# Fitting a nanobody to a patchwork of charges and rings

A protein surface crowded with charged side chains poses an awkward chemical problem. Water already solvates those groups well, so a binder that covers them has to offer suitable partners in return, while also fitting against the nonpolar groups between them. The site here mixed glutamates, arginine and lysine with aromatic rings, spread over strands and loops of a topoisomerase C-terminal repeat-containing protein from Trichlorobacter lovleyi.

The target sequence, possibly a single domain of that protein: MSLKCPCCKEGQIEVREKNFFCENYVPEGGTEECNFILWRSDLEKFGRAKLTEEEAIKLIRGEQIELKGLKSKAGNKFDCRGELAEMVGLDEKKRWQVKFVFETERRVLGE

The starting binder, a 113-residue nanobody: EVQLVESGGGVVQPGGSLRLSCVASRIDVEDYYIAWYRQTPGNQRDWLATIGRGGKTFYADSVKGRFTVSRDNAKNTVYLQMNSLRPEDTALYYCRDIDDNYWGQGTLVTVSS

Backbone model:
């Protein structure tokens, strides 16, 4: 019943009330340290409820989850699937977040 | 609800030592990941050290060998022992509950000759 870190592939995932993080998580870690933390609130800016433990486990295992009722910046509702990805922020730091996956419609967010 | 209170800051000469304390309420520090950070004016907070479940510790390269994080579960307190202090260690020092993303108020350390 262990859940292995998708970043370092060795650490166990700590399941907490607000987040999921690797036991080896190092804040502001470099290329040699594990930077895995996933906040349950990752999608709240898109009007979506916090990630459940079940959803996070699927994501961490590399599975996609269904995301319904998201809101774009312009306020339009949309649906998609989500997957876990390491993404680069404006501060050039890498962070693990839910990345949206759109099947065949590229014009869904023409806002 | 969760509160973290740092103390132990002060003025010390280069080469000196100082021990900071972070007293927690509403959580048991033995079950949480508690980290120390510091901040100089105009800069972001820099991570220094973490102590987590089972007493596992992690250190930033800049302080490894000079700083030691530890805890006393009976006092619900996390410590940062700082040795061989240098003027560049002058900063406001914070503890942080990583699990809940709470920060203390900070305690000032000044290292001056």
């Amino acid at each position: 019943m262990s859940l292995k870190c998708p970043c370092c592939k060795e650490g166990q995932i700590e399941v907490r009330e607000k987040n999921f993080f690797c036991e080896n998580y190092v804040p502001e870690g470099g290329t040699e340290e594990c930077n895995f933390i996933l906040w349950r609130s990752d999608l709240e800016k898109f009007g979506r409820a916090k990630l459940t433990e079940e959803e996070a486990i699927k994501l961490i295992r590399g599975e996609q989850i269904e995301l319904k009722g998201l809101k774009s910046k312009a306020g339009n509702k949309f649906d998609c699937r989500g997957e876990l990805a390491e993404m680069v922020g404006l501060d050039e730091k890498k962070r693990w977040q839910v990345k949206f996956v759109f099947e065949t419609e590229r014009r869904v967010l023409g806002e | 609800e969760v509160q973290l209170v740092e103390s132990g800051g002060g003025v010390v000469q280069p080469g000196g030592s100082l021990r900071l304390s972070c007293v927690a309420s509403r959580i048991d520090v033995e079950d949480y990941y508690i980290a120390w950070y510091r901040q100089t004016p105009g800069n972001q907070r820099d991570w220094l050290a973490t102590i987590g479940r089972g007493g596992k510790t992690f250190y930033a390269d800049s302080v490894k060998g000079r700083f030691t994080v530890s805890r006393d579960n009976a006092k619900n307190t996390v410590y940062l022992q700082m040795n061989s202090l240098r003027p560049e260690d002058t900063a406001l020092y914070y503890c942080r509950d990583i699990d809940d993303n709470y920060w203390g108020q900070g305690t000032l350390v000044t290292v001056s000759s």

Residues are numbered sequentially along each chain, with no antibody numbering scheme. Every structure, and every gain, loss or tie in binding, was a computational estimate rather than a measurement. Each variant was built on and compared with the parent sequence, meaning the best design up to that point. All changes were in the binder.

## 1. D99E and N101D

With D99E and N101D in CDR3, the binder was predicted to bind worse. D99 had lain against the target's R16 and F21, forming a salt bridge with R16 and a backbone hydrogen bond to N19, while N101 had rested on the target's W39. The variant lengthened one acid and added another, and it had no reliable pose from which to apportion blame. The starting sequence remained the parent.

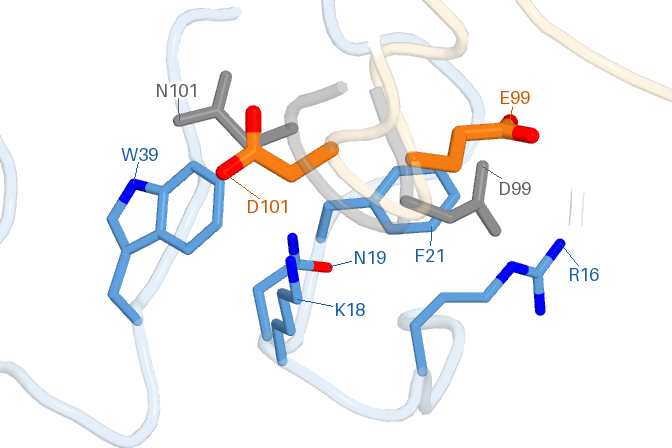
D99E and N101D near the target's R16, N19, F21 and W39, with old side chains in gray, new ones in orange and target residues in blue. In every panel, a dashed line is a polar contact in that particular model; the text goes by what most predictions agree on, which may be fewer bonds.

## 2. R53K

Swapping in R53K gave a weaker predicted binder. In CDR2, R53 had formed a salt bridge with the target's E14, despite the like charge of the target's R16 nearby. Lysine kept the charge, but the complex could no longer be modelled with confidence. Arginine's longer reach and broad guanidinium group may have suited the carboxylate better, and it stayed.

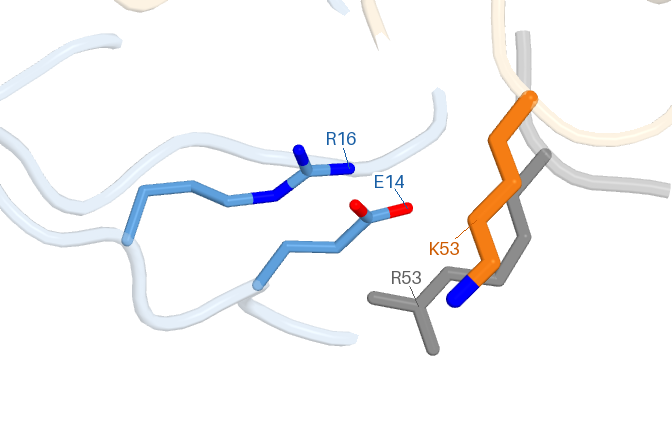
R53K beside the target's E14 and R16.

## 3. Y33H

Y33H lowered the predicted affinity. This CDR1 tyrosine had hydrogen-bonded to the target's E14 and packed against E14, F21 and E23. Histidine is also aromatic and polar, but probably too short to do both jobs. No dependable pose emerged, and the change was dropped.

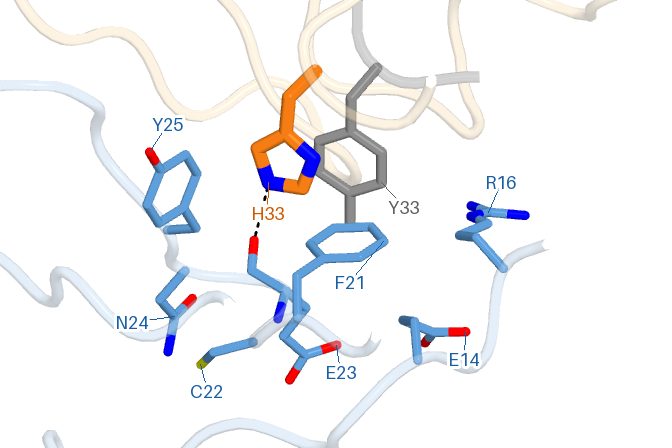
Y33H with the target's E14, F21, E23 and their neighbors.

## 4. F58Y and N101I

When F58Y and N101I were made together, the binder was expected to bind less well. F58 in CDR2 had leaned on the target's N24, and N101 on its W39. Adding a hydroxyl at one position and a branched hydrocarbon at the other left the binding mode uncertain. Either could have been responsible, and neither was kept.

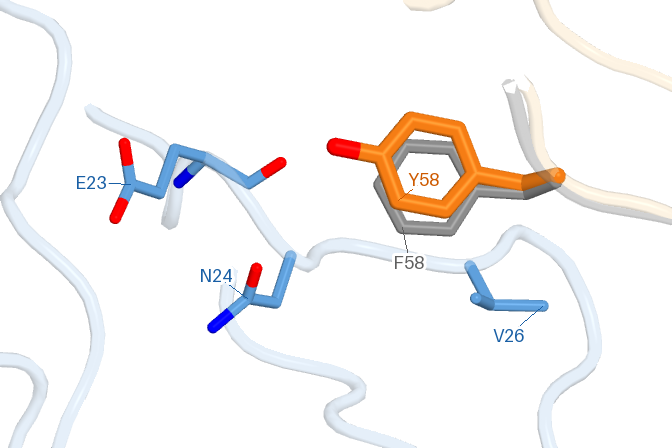
F58Y near the target's E23, N24 and V26, with the variant laid onto the earlier design's pose.

## 5. Y33R and F58V

Introducing Y33R and F58V produced a poorer binder in the prediction. An arginine might seem a natural partner for the target's E14 and E23, but it replaced the ring that had packed against them and F21. Valine meanwhile offered less reach toward the target's N24. With no trustworthy pose, the effects could not be separated, and the parent stood.

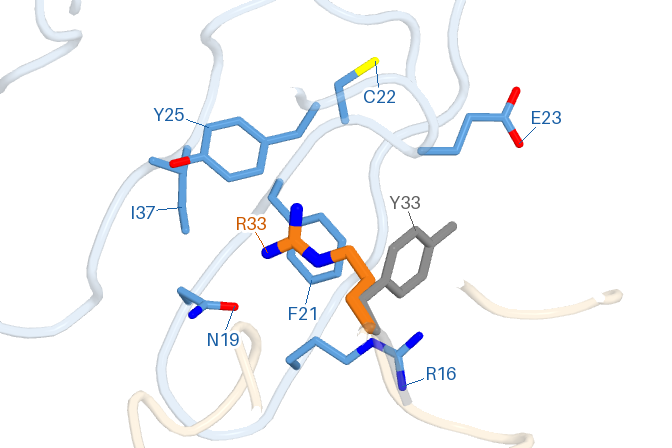
Y33R near the target's R16, F21, E23 and Y25, with the variant laid onto the earlier design's pose.

## 6. F58L and N101D

F58L with N101D made the predicted binding far better. Leucine still packed on the target's N24, whereas D101 gave up the contact with W39 and found no steady replacement.

The whole pose shifted. In the binder's framework, Y37 went from packing on the target's P27 to hydrogen-bonding with its backbone, and W47 left P27 and picked up E33. The binder's K56 gained packing against the target's E23, while D99 lost its packing on R16 but kept the salt bridge. The new seating may have accounted for the gain, though this comparison alone could not credit either change. Both were carried into the new parent sequence.

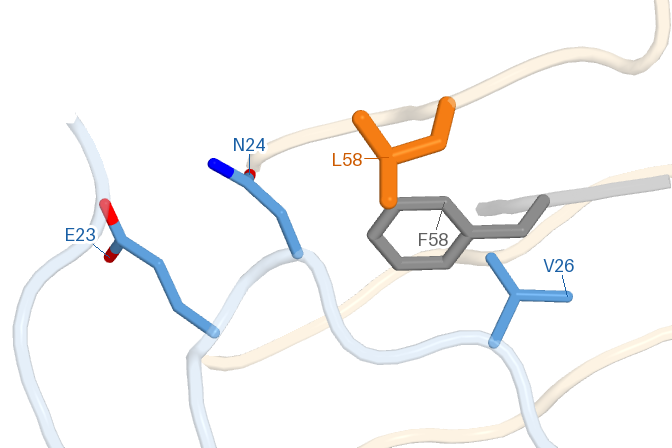
F58L beside the target's E23, N24 and V26.

## 7. R53S and K56D

If R53S and K56D were made, the binder was predicted to bind far worse. R53 had paired with the target's E14, and K56, also in CDR2, had lain along E23 and hydrogen-bonded to N24. Removing one positive charge and reversing the other plausibly spoiled the match to this acidic patch. The variant had no convincing pose and was discarded.

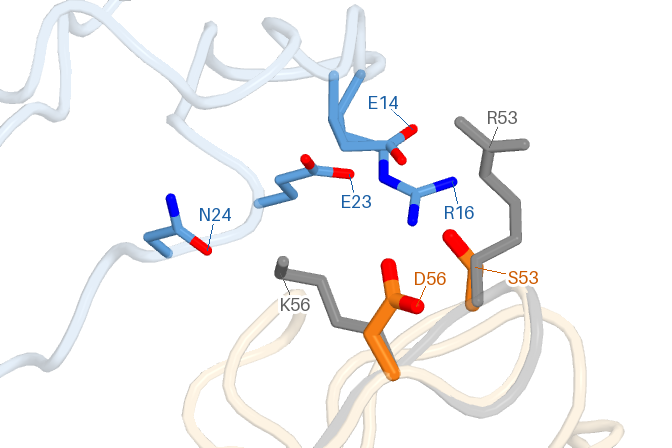
R53S and K56D near the target's E14, R16, E23 and N24, with the variant laid onto the earlier design's pose.

## 8. Y33P and R96K

Swapping in Y33P and R96K left a much weaker predicted binder. Proline removed the ring and hydroxyl that had met the target's E14, F21 and E23, and it also constrains the backbone. In CDR3, R96 had packed on the target's P27 and formed a salt bridge with E28. The pose became unreliable, so whether lysine could fill that role remained unknown. Neither change was retained.

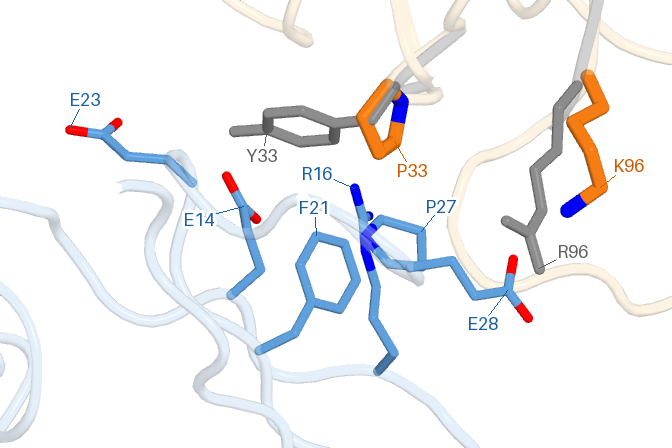
Y33P and R96K with the target's E14, F21, E23, P27 and E28, the variant laid onto the earlier design's pose.

## 9. Y33V

Y33V sharply reduced the computed affinity. Valine is hydrophobic, but it has no hydroxyl for the target's E14 and little reach toward F21 and E23. The model settled on no clear pose, suggesting that a small nonpolar group was not enough. Tyrosine stayed.

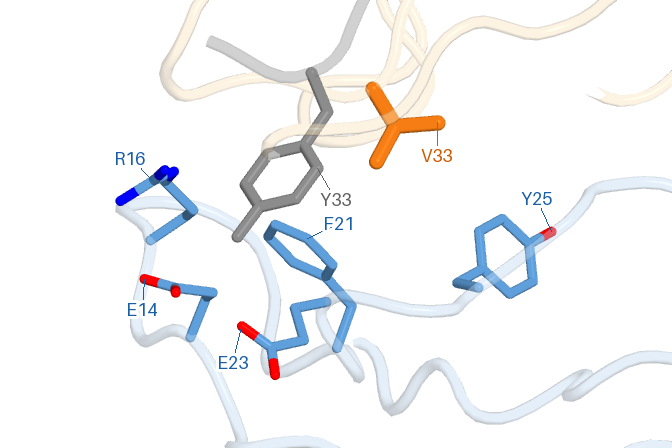
Y33V facing the target's E14, F21 and E23.

## 10. D99E

With D99E alone, the binder was predicted to bind better. Aspartate had a salt bridge to the target's R16 and packed on F21. Glutamate kept both, restored the packing on R16 and made a backbone hydrogen bond to N19. Its extra methylene seemed to suit the shifted pose, and the variant became the parent sequence.

This sequence differed from variant 1 only in having leucine instead of phenylalanine at position 58. Their opposite outcomes showed that, with E99 and D101 present, the prediction depended heavily on that leucine.

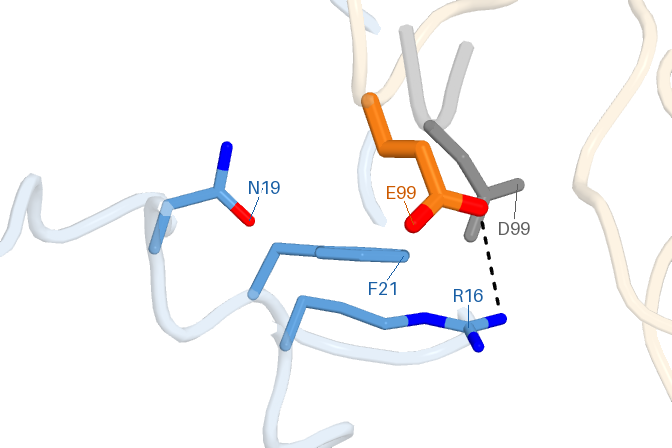
D99E against the target's R16, N19 and F21.

## 11. T57I

Putting T57I into CDR2 yielded a stronger predicted binder. Neither threonine nor isoleucine touched the target consistently, although over in CDR3 the binder's D100 gained a salt bridge with the target's K18. The effect may have been indirect, since local contacts did not explain it. I57 joined the parent sequence.

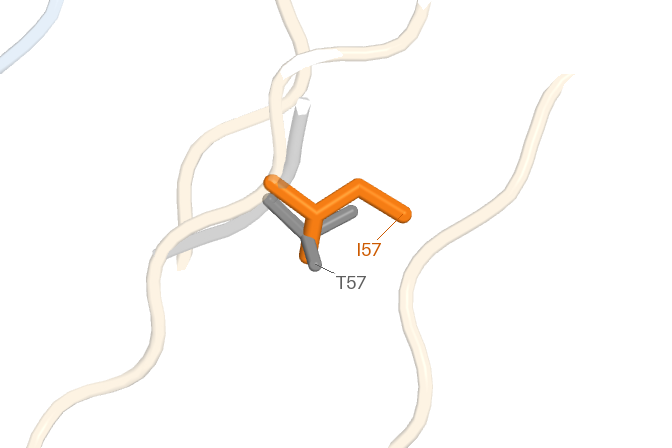
T57I, with no target residue close enough to be drawn.

## 12. Y32L

Y32L made the expected binding far worse. This CDR1 tyrosine had only grazed the target's R16, and leucine made no lasting contact. Elsewhere, the binder's Y33 lost its packing on the target's E23, W47 lost E33, and E99 traded its backbone hydrogen bond to N19 for a different hydrogen bond to the same residue. Those scattered effects suggested that Y32 helped hold the binding loops in place, and it was retained.

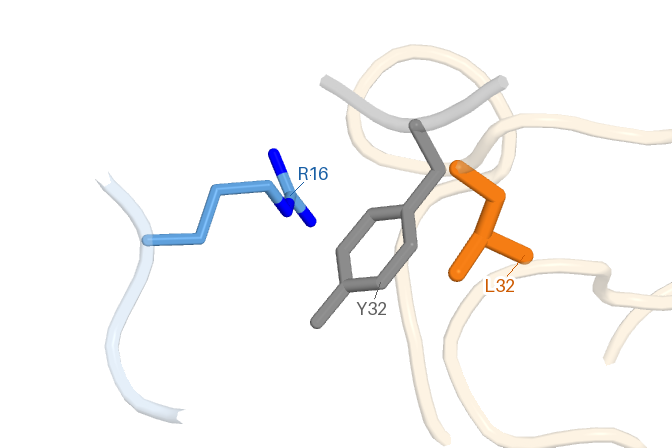
Y32L near the target's R16.

## 13. R53W

When R53W was made, predicted binding fell steeply. Tryptophan packed on the target's E14 and removed the like-charge pairing with R16, but it sacrificed the salt bridge. Together with the lysine result, this suggested that E14 was best served by arginine's combination of charge and shape. The parent was unchanged.

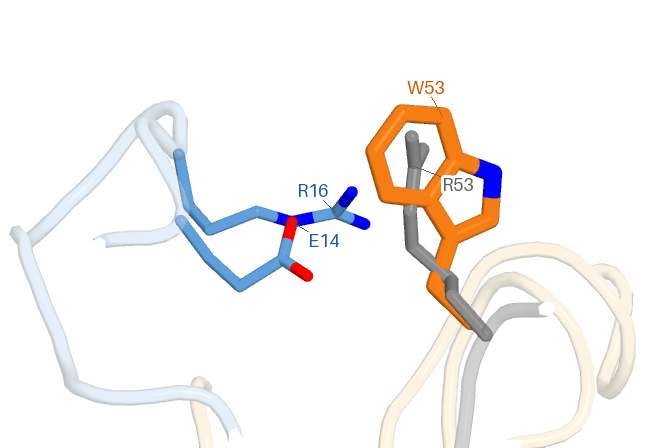
R53W next to the target's E14 and R16.

## 14. D100M

Exchanging the CDR3 aspartate through D100M gave a weaker binder by prediction. Methionine still lay against the target's K18, but the salt bridge was gone. Packing on the lysine apparently did not make up for pairing with its charge, so D100 stayed.

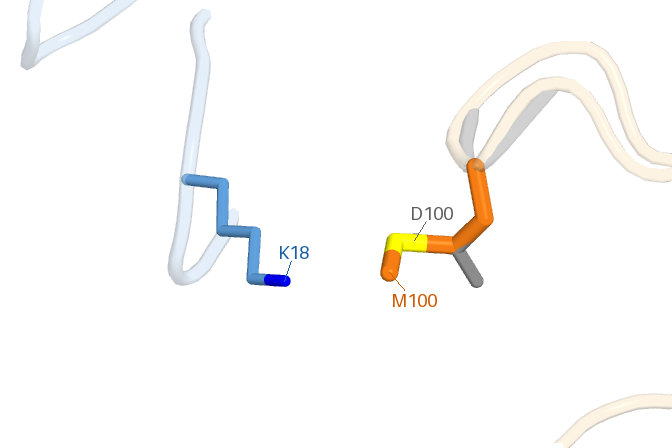
D100M alongside the target's K18.

## 15. Y33N

Y33N brought a large drop in modelled binding. Asparagine can donate hydrogen bonds, but it probably could neither reach the target's E14 as tyrosine had nor cover F21 and E23. No credible pose was found, and the change was set aside.

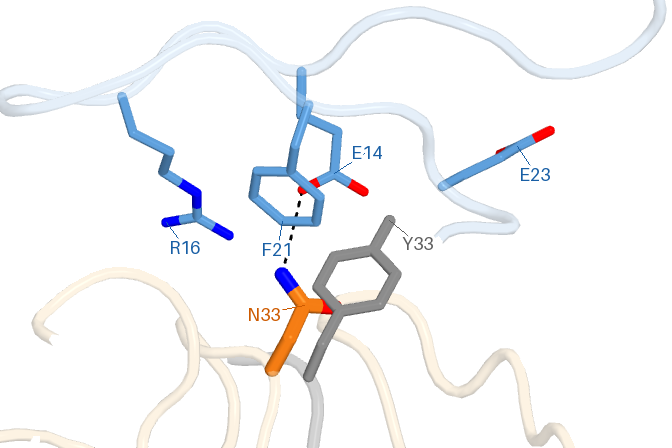
Y33N among the target's E14, R16, F21 and E23.

## 16. I98L

With I98L, the binder was expected to bind about equally well. Both side chains packed from CDR3 onto the target's Y25 and P27, and the binder's R53 picked up some packing on E14. This nonpolar spot seemed indifferent to where the side chain branched. With no clear gain, the parent kept isoleucine.

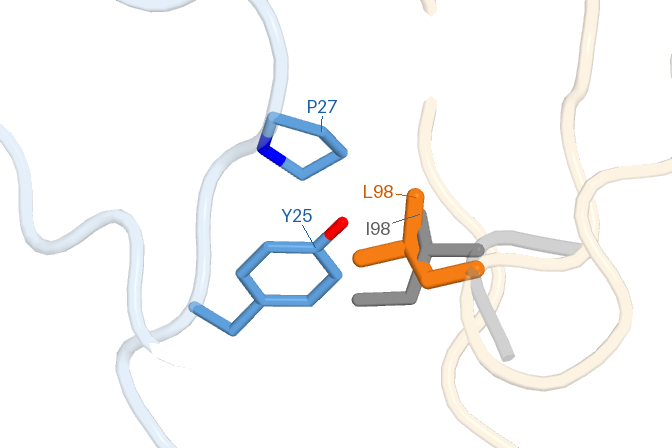
I98L against the target's Y25 and P27.

## 17. Y32S and L58W

Swapping in Y32S and L58W resulted in a far weaker predicted binder, with no well-defined pose. Serine removed the ring near the target's R16, at a position already sensitive to change. Tryptophan put much more bulk where leucine had met the target's N24. Either might have done the damage, and both were dropped.

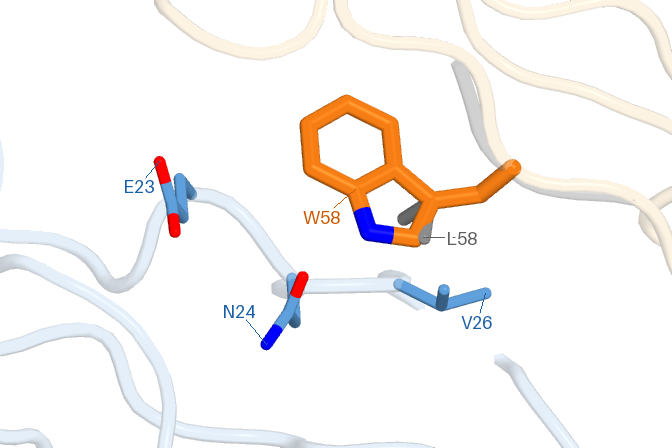
L58W near the target's E23, N24 and V26, with the variant laid onto the earlier design's pose.

## 18. L58A

L58A made the computed binding much worse. Alanine cut away most of the side chain that had packed on the target's N24, and the pose became uncertain. Given leucine's earlier advantage over phenylalanine, the position seemed to need a side chain of intermediate size. Leucine was kept.

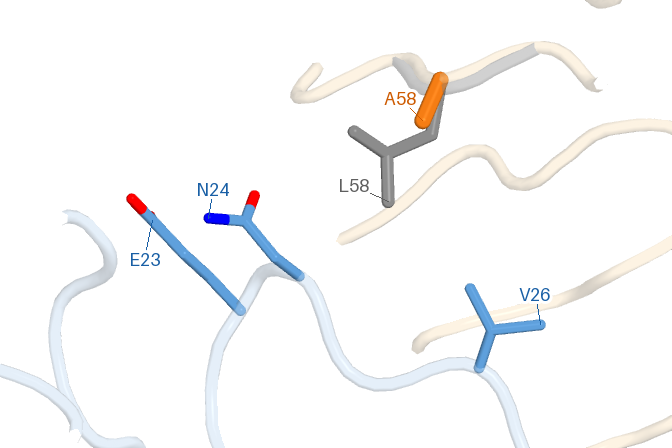
L58A near the target's E23, N24 and V26, with the variant laid onto the earlier design's pose.

## 19. Y33L and L58F

If Y33L and L58F were combined, predicted binding was far worse. The first removed the hydroxyl that had bonded to the target's E14, and the second returned the starting ring to the spot beside N24. Earlier variants gave reason to suspect both, but there was no reliable pose to tell them apart. The parent sequence stood.

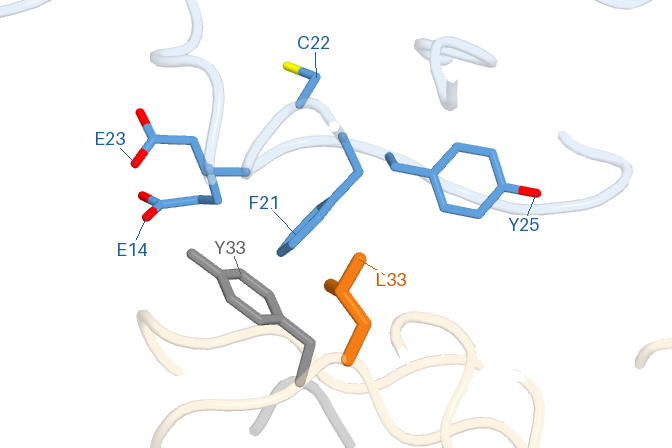
Y33L with the target's E14, F21, E23 and Y25.

## What this target wants from a binder

The best design was variant 11, carrying T57I, F58L, D99E and N101D. It had a confidently modelled interface and was predicted to bind far better than the start.

Its sequence: EVQLVESGGGVVQPGGSLRLSCVASRIDVEDYYIAWYRQTPGNQRDWLATIGRGGKILYADSVKGRFTVSRDNAKNTVYLQMNSLRPEDTALYYCRDIEDDYWGQGTLVTVSS

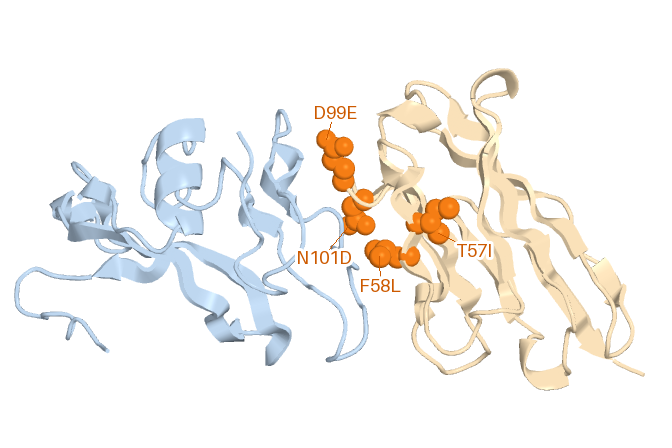
The whole final complex, with the target in pale blue, the binder in pale orange and the side chains that differ from the start as orange spheres.

The predictions favored tyrosine at binder position 33, with its hydroxyl on the target's E14 and its ring against E14, F21 and E23. Every variant that replaced it fared worse. They also favored keeping Y32, perhaps as a support, and a medium-sized aliphatic residue, leucine, at 58 against the target's N24. Position 98 accepted isoleucine or leucine over the target's Y25 and P27, and isoleucine was preferred to threonine at 57 for reasons that remained unclear.

Around that packing, the favored design matched charges locally. The binder's R53, K56 and R96 met the target's E14, E23 and E28, although only R53 was tested alone. On the basic side, the binder's E99 paired with the target's R16, doing better than aspartate once L58 and D101 were present, and D100 paired with K18. A backbone hydrogen bond from the binder's D31 to R16 and framework contacts from Y37 and W47 completed the fit.

The predictions argued against shrinking position 58 to alanine, giving up the tyrosines at 32 and 33, trading the salt bridges at 53 or 100 for hydrophobic contact, and assuming that lysine could stand in for arginine at 53.